# Replacements in a nanobody designed against a cupin barrel protein

The target is a bacterial Cupin 2 conserved barrel domain protein.

Target sequence: MIIKNEEAKTHVIDGSSSRKILGMGGTLMMVEVTFRKGGVGEVHSHDKHEQVSYIVKGSFEVRVGDETCILKAGDSFYAGYNVLHGVKALEDSVILDVFNPFREDFLEDQQ

Starting nanobody, numbered sequentially rather than by an antibody scheme: QVQLVESGGGLVQPGRSLRLSCAASGYTISGAVMAWYRQAPGKQRELVASIQNERYIKYADSVKGRFTISRDNGKNTVYLQMNSLKPEDTAVYYCNVVATKYWGQGTQVTVSS

Predicted structure:
């Protein structure tokens, strides 16, 4: 599956963030999330998914479990099943989230 | 130029069957996730079924056991077999390459008693 970024659907999450599915196949899904400065990916966990995240641009204050760290472009984190995680964009920023298994709920949001 | 062209819609009585086809050109569907959505008058567009491959198929609860999504990569075509049709299935049915802006024009399915 090949997806050109300009041909991907944008799903507006809230007033400060949006996402695009940029790849999926087998059990994998890759999602690009764009944040305005101060945008928040609320702390949450997944009981049926694990994820690896990679910072493409900008910087985030990142929580994974009980740890908090500032991550910048080129940095990454892993959140396993039931591990609390959240992000706060310290500037206009872009993060890639890779899920296993893929997020079926995101398919329903692709109207 | 990516085109998705749906066909096979029509007017049928409850309990009957229809088979929808979606022919793609300008995009190779093998390895892609393909989906059928539908939109009834006054309602939001909803996912009906999606197919990655034979192991990863999803159906809306309202169509499970009645509808079957399939694909023929050699014909670059996706199908929706719709059995035991109900008036509630009345909608325009759209084919989509999931995660993309590539949509077909839609085909009308009308189920009336």
């Amino acid at each position: 599956m090949i997806i050109k970024n300009e041909e991907a659907k944008t799903h507006v999450i809230d007033g400060s963030s949006s996402r695009k599915i940029l790849g999926m196949g087998g059990t994998l899904m890759m999602v690009e999330v764009t944040f305005r400065k101060g945008g928040v990916g609320e702390v949450h966990s997944h009981d049926k998914h694990e994820q690896v995240s990679y910072i493409v641009k900008g910087s985030f204050e990142v929580r994974v479990g009980d740890e908090t760290c500032i991550l910048k472009a080129g940095d990454s984190f892993y959140a396993g099943y039931n591990v609390l995680h959240g992000v706060k964009a310290l500037e206009d920023s872009v993060i890639l989230d890779v899920f296993n298994p893929f997020r079926e709920d995101f398919l329903e949001d692709q109207q | 130029q990516v085109q998705l062209v749906e066909s096979g819609g029509g007017l049928v009585q409850p309990g009957r069957s229809l088979r929808l086809s979606c022919a793609a050109s300008g995009y190779t569907i093998s390895g892609a996730v393909m989906a059928w959505y539908r939109q009834a008058p006054g309602k939001q567009r909803e996912l009906v079924a999606s197919i990655q491959n034979e192991r990863y198929i999803k159906y809306a609860d309202s169509v499970k056991g009645r509808f079957t999504i399939s694909r023929d990569n050699g014909k670059n075509t996706v199908y929706l077999q719709m059995n035991s049709l109900k008036p509630e299935d009345t909608a325009v049915y759209y084919c989509n390459v999931v995660a993309t802006k590539y949509w077909g024009q839609g085909t009308q399915v009308t189920v009336s008693s």

All structures and binding outcomes below are computed predictions, not measurements.

## Y27F

Here Y27F lowers predicted binding. In CDR1 of the parent (the best design so far), Y27 hydrogen-bonds to the backbone of target I2. Phenylalanine lacks the necessary hydroxyl, and the candidate cannot be placed reliably on the target. The bond may help anchor this particular parent, which is retained.

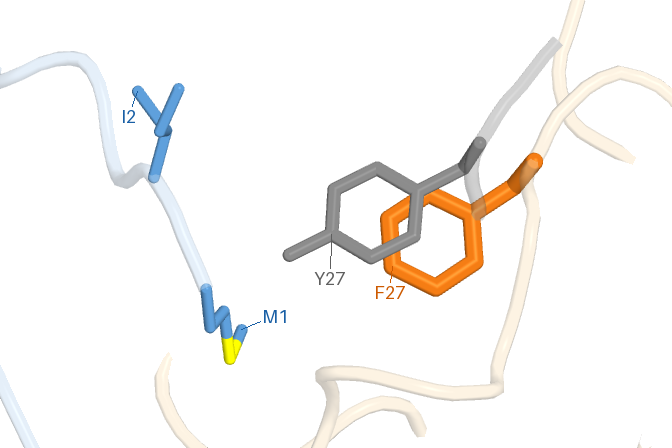
Y27F beside target M1 and I2, with the old side chain gray, the new one orange and target residues blue. These views use one predicted model apiece and draw its polar contacts as dashes; the discussion ignores those that don't recur across predictions.

## G31I

Once G31I is introduced, the nanobody is predicted to bind more weakly. G31 of CDR1 only grazes target M1, and the candidate has no dependable binding mode. A β-branched side chain may restrict the loop unfavorably, although the contacts do not establish this. The parent is kept.

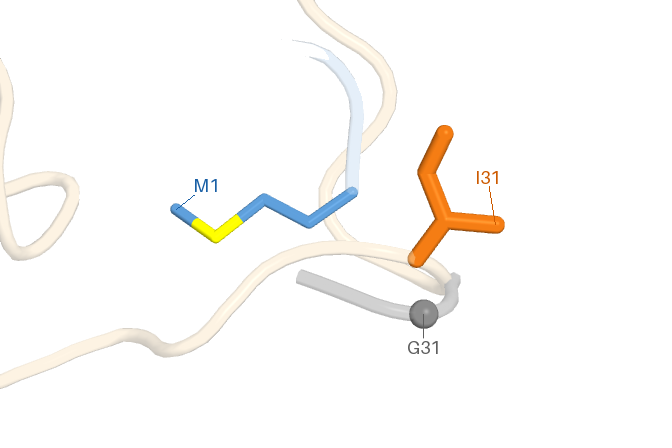
G31I beside target M1.

## Y56M, A99L and K101Y

Together, Y56M, A99L and K101Y are expected to impair binding. The parent's Y56, in CDR2, rests against target G26, T27 and F102. In CDR3, A99 and K101 pair their backbones with target K9 and E7, respectively, and A99 also touches target I21. Bulkier side chains could disturb this pairing, but the candidate's placement is uncertain and no single replacement can be blamed. None is kept.

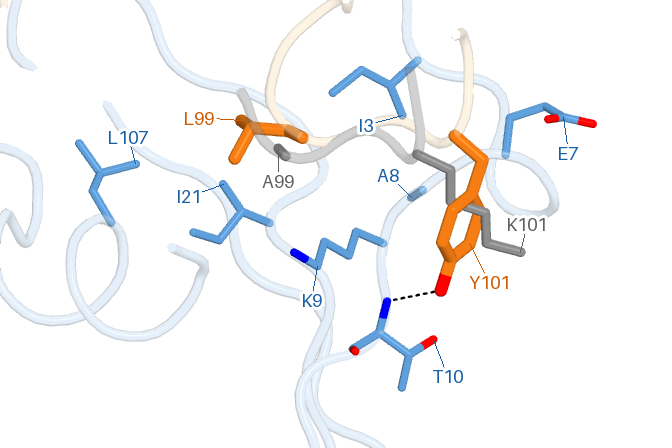
A99L and K101Y near target E7, A8, K9 and I21.

## A99S

With A99S in place, the modelled nanobody engages the target less well than the parent does, and its position becomes uncertain. Serine could still bond through its backbone to target K9, but it brings a hydroxyl to where alanine's methyl meets target I21. That spot probably suits a small nonpolar group, and A99 stays.

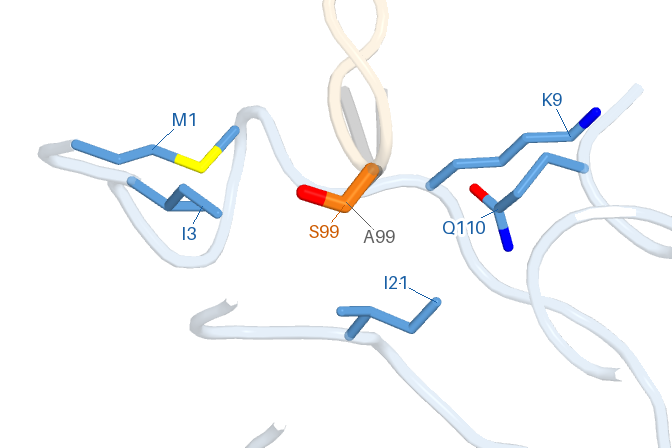
A99S near target K9, I21 and Q110.

## V33M, Q52L and K101L

Following V33M, Q52L and K101L, predicted binding is enhanced. In CDR1, the longer M33 keeps contact with target M24 and also reaches L107. In CDR2, L52 trades glutamine's hydrogen bond to the target G26 backbone for packing against target F102. Binder L101 preserves the backbone pairing with target E7, loses the bond to E6, and lies against E7 and K9.

Elsewhere, binder Y37 loses its bond to target L107, and binder Y56 exchanges target G26 and T27 for E104. Added hydrophobic packing plausibly outweighs the lost bonds, though the individual contributions cannot be separated. This candidate becomes the parent.

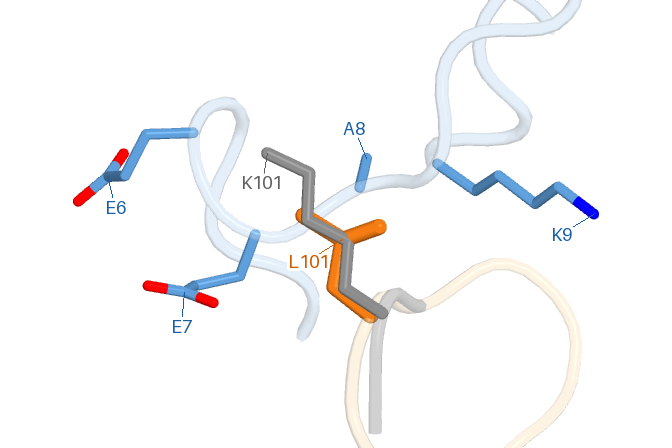
K101L alongside target E6, E7, A8 and K9.

## Y56M, V97I and Y102D

Here Y56M, V97I and Y102D sharply lower predicted binding. The parent's Y56 covers target F102, E104 and L107, while in CDR3, V97 brushes target M1 and Y102 lies against target E7. No credible complex emerges for the candidate. Aspartate may be repelled by E7, and methionine may cover its patch poorly. The parent stands.

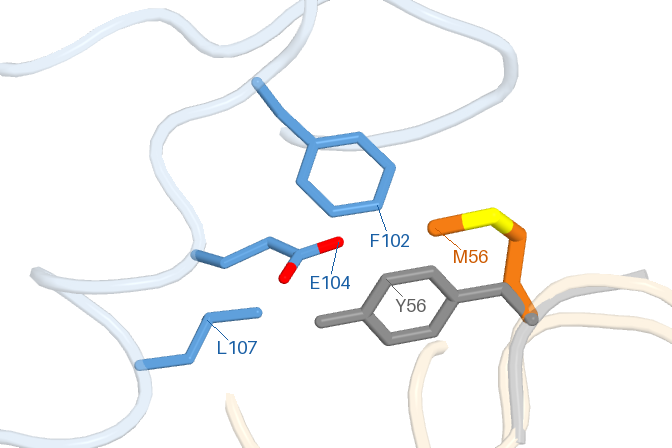
Y56M laid onto the parent's pose, near target F102, E104 and L107.

## T100S

Once T100S is introduced, predicted binding is neither tighter nor weaker. T100 of CDR3 makes only glancing contact with target M1, I3, E7, A8 and K9, and serine retains all but M1. The threonine methyl appears to contribute little, and the parent is unchanged.

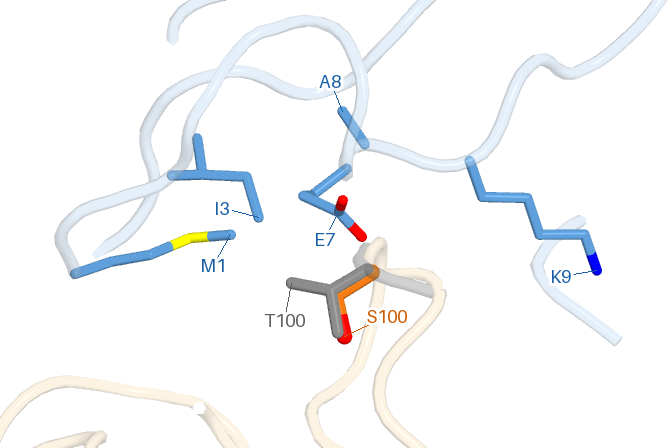
T100S among target M1, I3, E7, A8 and K9.

## L101F

L101F is expected to impair binding severely. Binder L101 fits against target E7 and K9 while its backbone bonds to E7, whereas the candidate finds no well-defined placement. A rigid aromatic ring may be hard to accommodate where the two backbones run so close. L101 is retained.

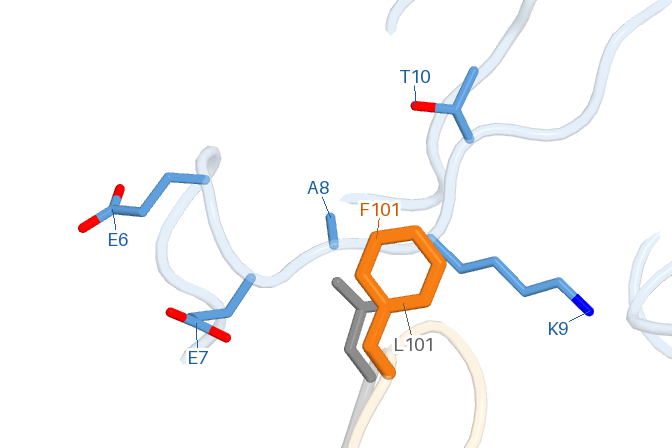
L101F alongside target E6 through T10.

## Y27F

With Y27F placed in the current parent, the target is predicted to be engaged better. Binder F27 gives up the bond to the target I2 backbone and packs against M1, a suitable partner for a nonpolar ring. Binder L47 and S50 gain packing and a hydrogen bond, respectively, with target Q111, and binder L52 takes over contact with target M24 from M33.

The same replacement is unfavorable in the starting design, so its effect evidently depends on the changes at binder positions 33, 52 and 101. F27 is carried forward.

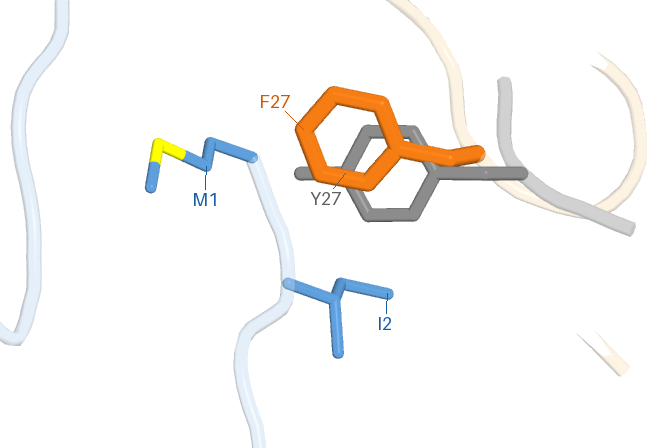
Y27F beside target M1 and I2.

## Y56F, T100E and L101I

Following Y56F, T100E and L101I, predicted binding is greatly reduced. In the parent, Y56 contacts target F102 and E104, T100 contacts target I3, and L101 contacts target E7 and K9. The candidate's geometry is unresolved. Glutamate near target E7, β-branching at the paired backbone and loss of the tyrosine hydroxyl could each contribute. All are discarded.

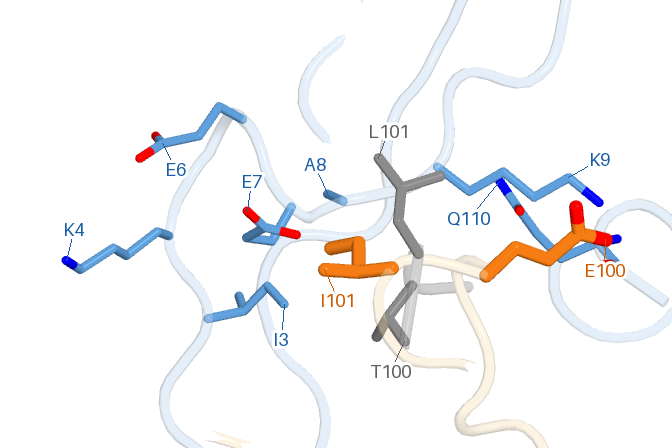
T100E and L101I laid onto the parent's pose, near target I3, E6, E7 and K9.

## G31N and Y102F

Here G31N and Y102F lower computed binding substantially. Binder N31 only skims target M1 and M24, and binder F102 meets target E7 as tyrosine does. Elsewhere, binder M33 gains target M24 and F102, but binder L47 and S50 lose target Q111, and L52 loses target M24. These shifts do not clearly explain so large a drop. The parent is kept.

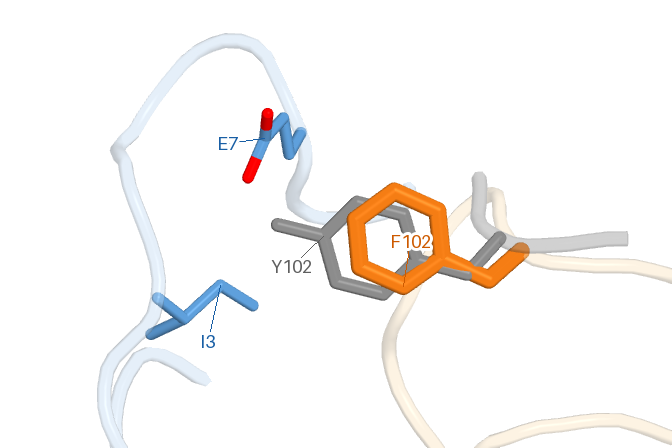
Binder Y102F near target I3 and E7.

## A32V, E54P and V98I

Once A32V, E54P and V98I are introduced, the nanobody becomes a weaker binder in the model. In CDR3, I98 loses valine's packing against target Q110 and Q111 and merely brushes L107. Binder V32, V97 and Y102 gain packing with target M1, while contacts of binder S50, L52 and T100 with target Q111, M24 and I3, respectively, disappear. CDR2 position 54 has no persistent contact before or after, although proline could reshape the loop. The candidate is set aside.

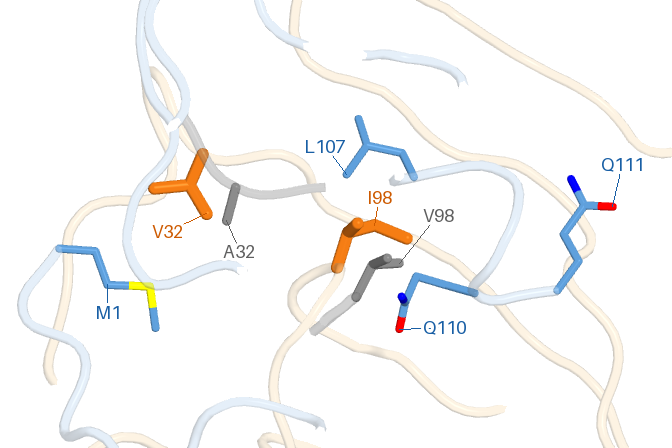
V98I and A32V with target M1, L107, Q110 and Q111.

## A32V

A32V alone is expected to make essentially no difference to binding. The larger CDR1 side chain again packs against target M1, as do binder V97 and Y102, while binder T100 loses target I3. This suggests that the preceding loss involves E54P, V98I or both. The parent keeps A32.

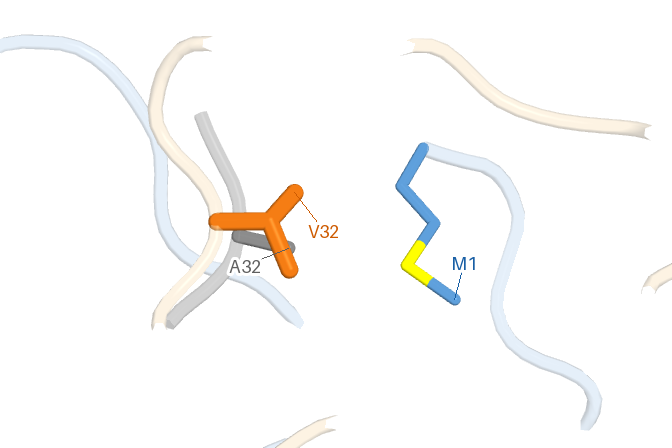
A32V beside target M1.

## Y56T

With Y56T in place, predicted engagement of the target is far poorer than the parent's. Binder Y56 spans target F102 and E104, and the candidate lacks a trustworthy bound arrangement. Threonine is probably too short to reach this surface, and it is not adopted.

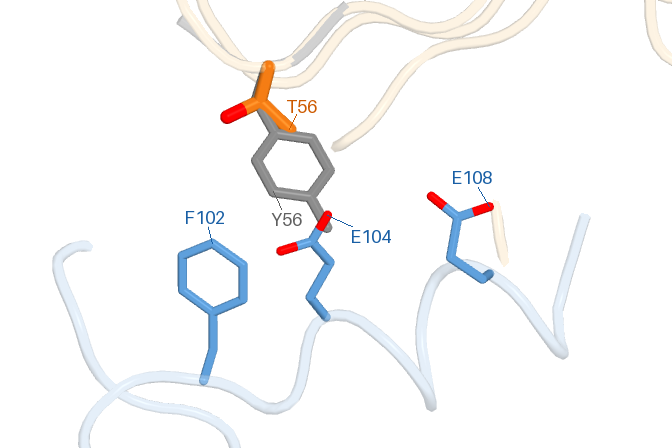
Y56T laid onto the parent's pose, near target F102, E104 and E108.

## A32V, Y56K and Y102F

Following A32V, Y56K and Y102F, modelled binding is enhanced. Binder K56 replaces aromatic packing with salt bridges to E104 and E108 on the target helix, although binder K58 loses its bridge to E108. Binder V32 meets target M24, and binder F102 adds target M1 to its contact with E7. Framework V2 also reaches target M1, binder L52 exchanges target M24 for E104, and binder T100 loosens from target I3.

Charge complementarity is a plausible source of the gain, but Y56K is not tested alone. All three replacements pass into the parent.

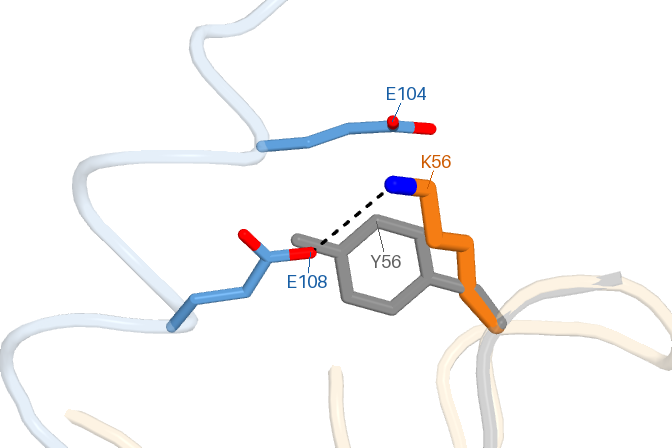
Y56K with target E104 and E108, the old binder laid onto the new pose.

## I29L and G31N

Here I29L and G31N raise predicted binding. CDR1 position 29 has no lasting target contact with either side chain. Where glycine only grazes target G25 and G26, N31 packs against both and against target F102. Binder V32 also shifts from target M24 to M1.

Asparagine makes no such contacts in the earlier G31N candidate, so the intervening replacements or L29 may position it differently. Both replacements are kept.

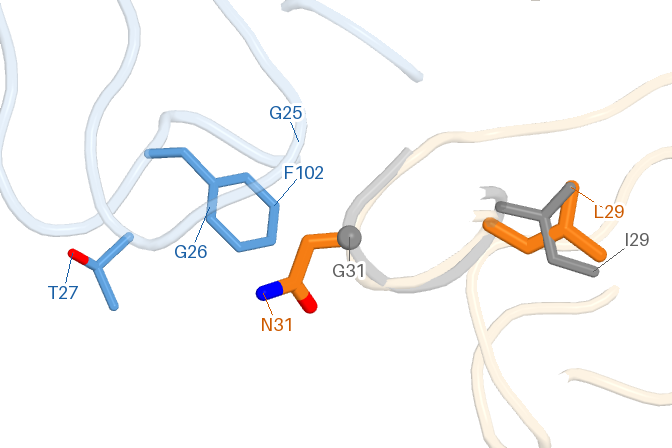
G31N and I29L with target G25, G26, T27 and F102.

## L52N, V97Q and T100K

Once L52N, V97Q and T100K are introduced, the nanobody is predicted to bind much more weakly. The parent's L52 rests on target F102 and E104, V97 lightly touches target M1 and M24, and T100 skims a patch that includes target K9. The candidate yields no reliable complex. Polar amides beside hydrophobic residues, or lysine near K9, may be responsible. The parent is retained.

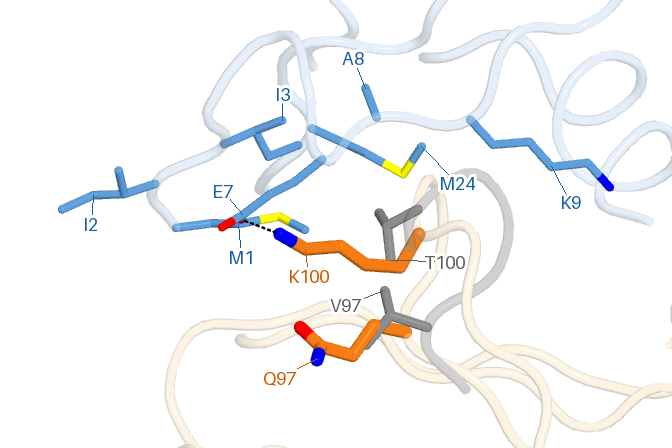
T100K and V97Q near target M1, I3, E7, K9 and M24.

## The resulting design

The best design carries Y27F, I29L, G31N, A32V, V33M, Q52L, Y56K, K101L and Y102F. It is predicted to bind far better than the starting nanobody, with a confidently modelled interface.

Final sequence: QVQLVESGGGLVQPGRSLRLSCAASGFTLSNVMMAWYRQAPGKQRELVASILNERKIKYADSVKGRFTISRDNGKNTVYLQMNSLKPEDTAVYYCNVVATLFWGQGTQVTVSS

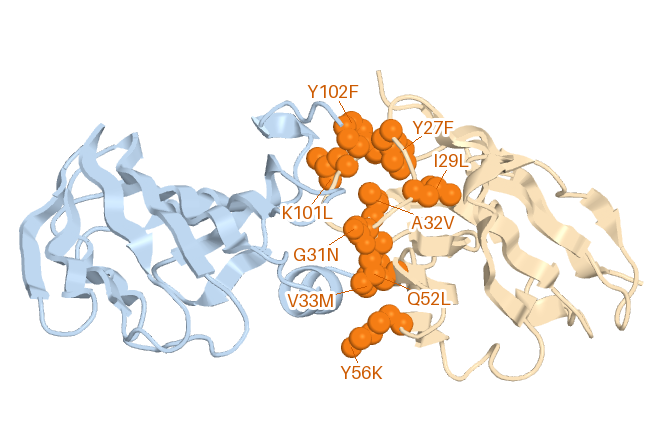
The final complex, with the target pale blue, the binder pale orange and side chains that differ from the start as orange spheres.

## What the target wants from a binder

The predictions favor nonpolar side chains around target M1, supplied by binder V2, F27, V32 and F102, and against target F102 and L107, supplied by binder L52 and M33. They also favor a long, positive side chain at binder position 56, facing target E104 and E108, and asparagine at position 31, against target G25 and G26. Most of these arrive in combination, and F27 and N31 appear in both better and worse candidates, so context matters.

CDR3 pairs its backbone with target E7 and K9, and fares best with alanine at 99 and leucine at 101. Binder L47, S50 and V98 hold target Q111, and candidates that lose some of these contacts fare worse.

The predictions disfavor isoleucine at binder position 31, threonine at 56, serine at 99 and an aromatic ring at 101. More tentatively, since the evidence comes from combined replacements, they disfavor acidic residues near target E7 and polar ones at binder positions 52 and 97.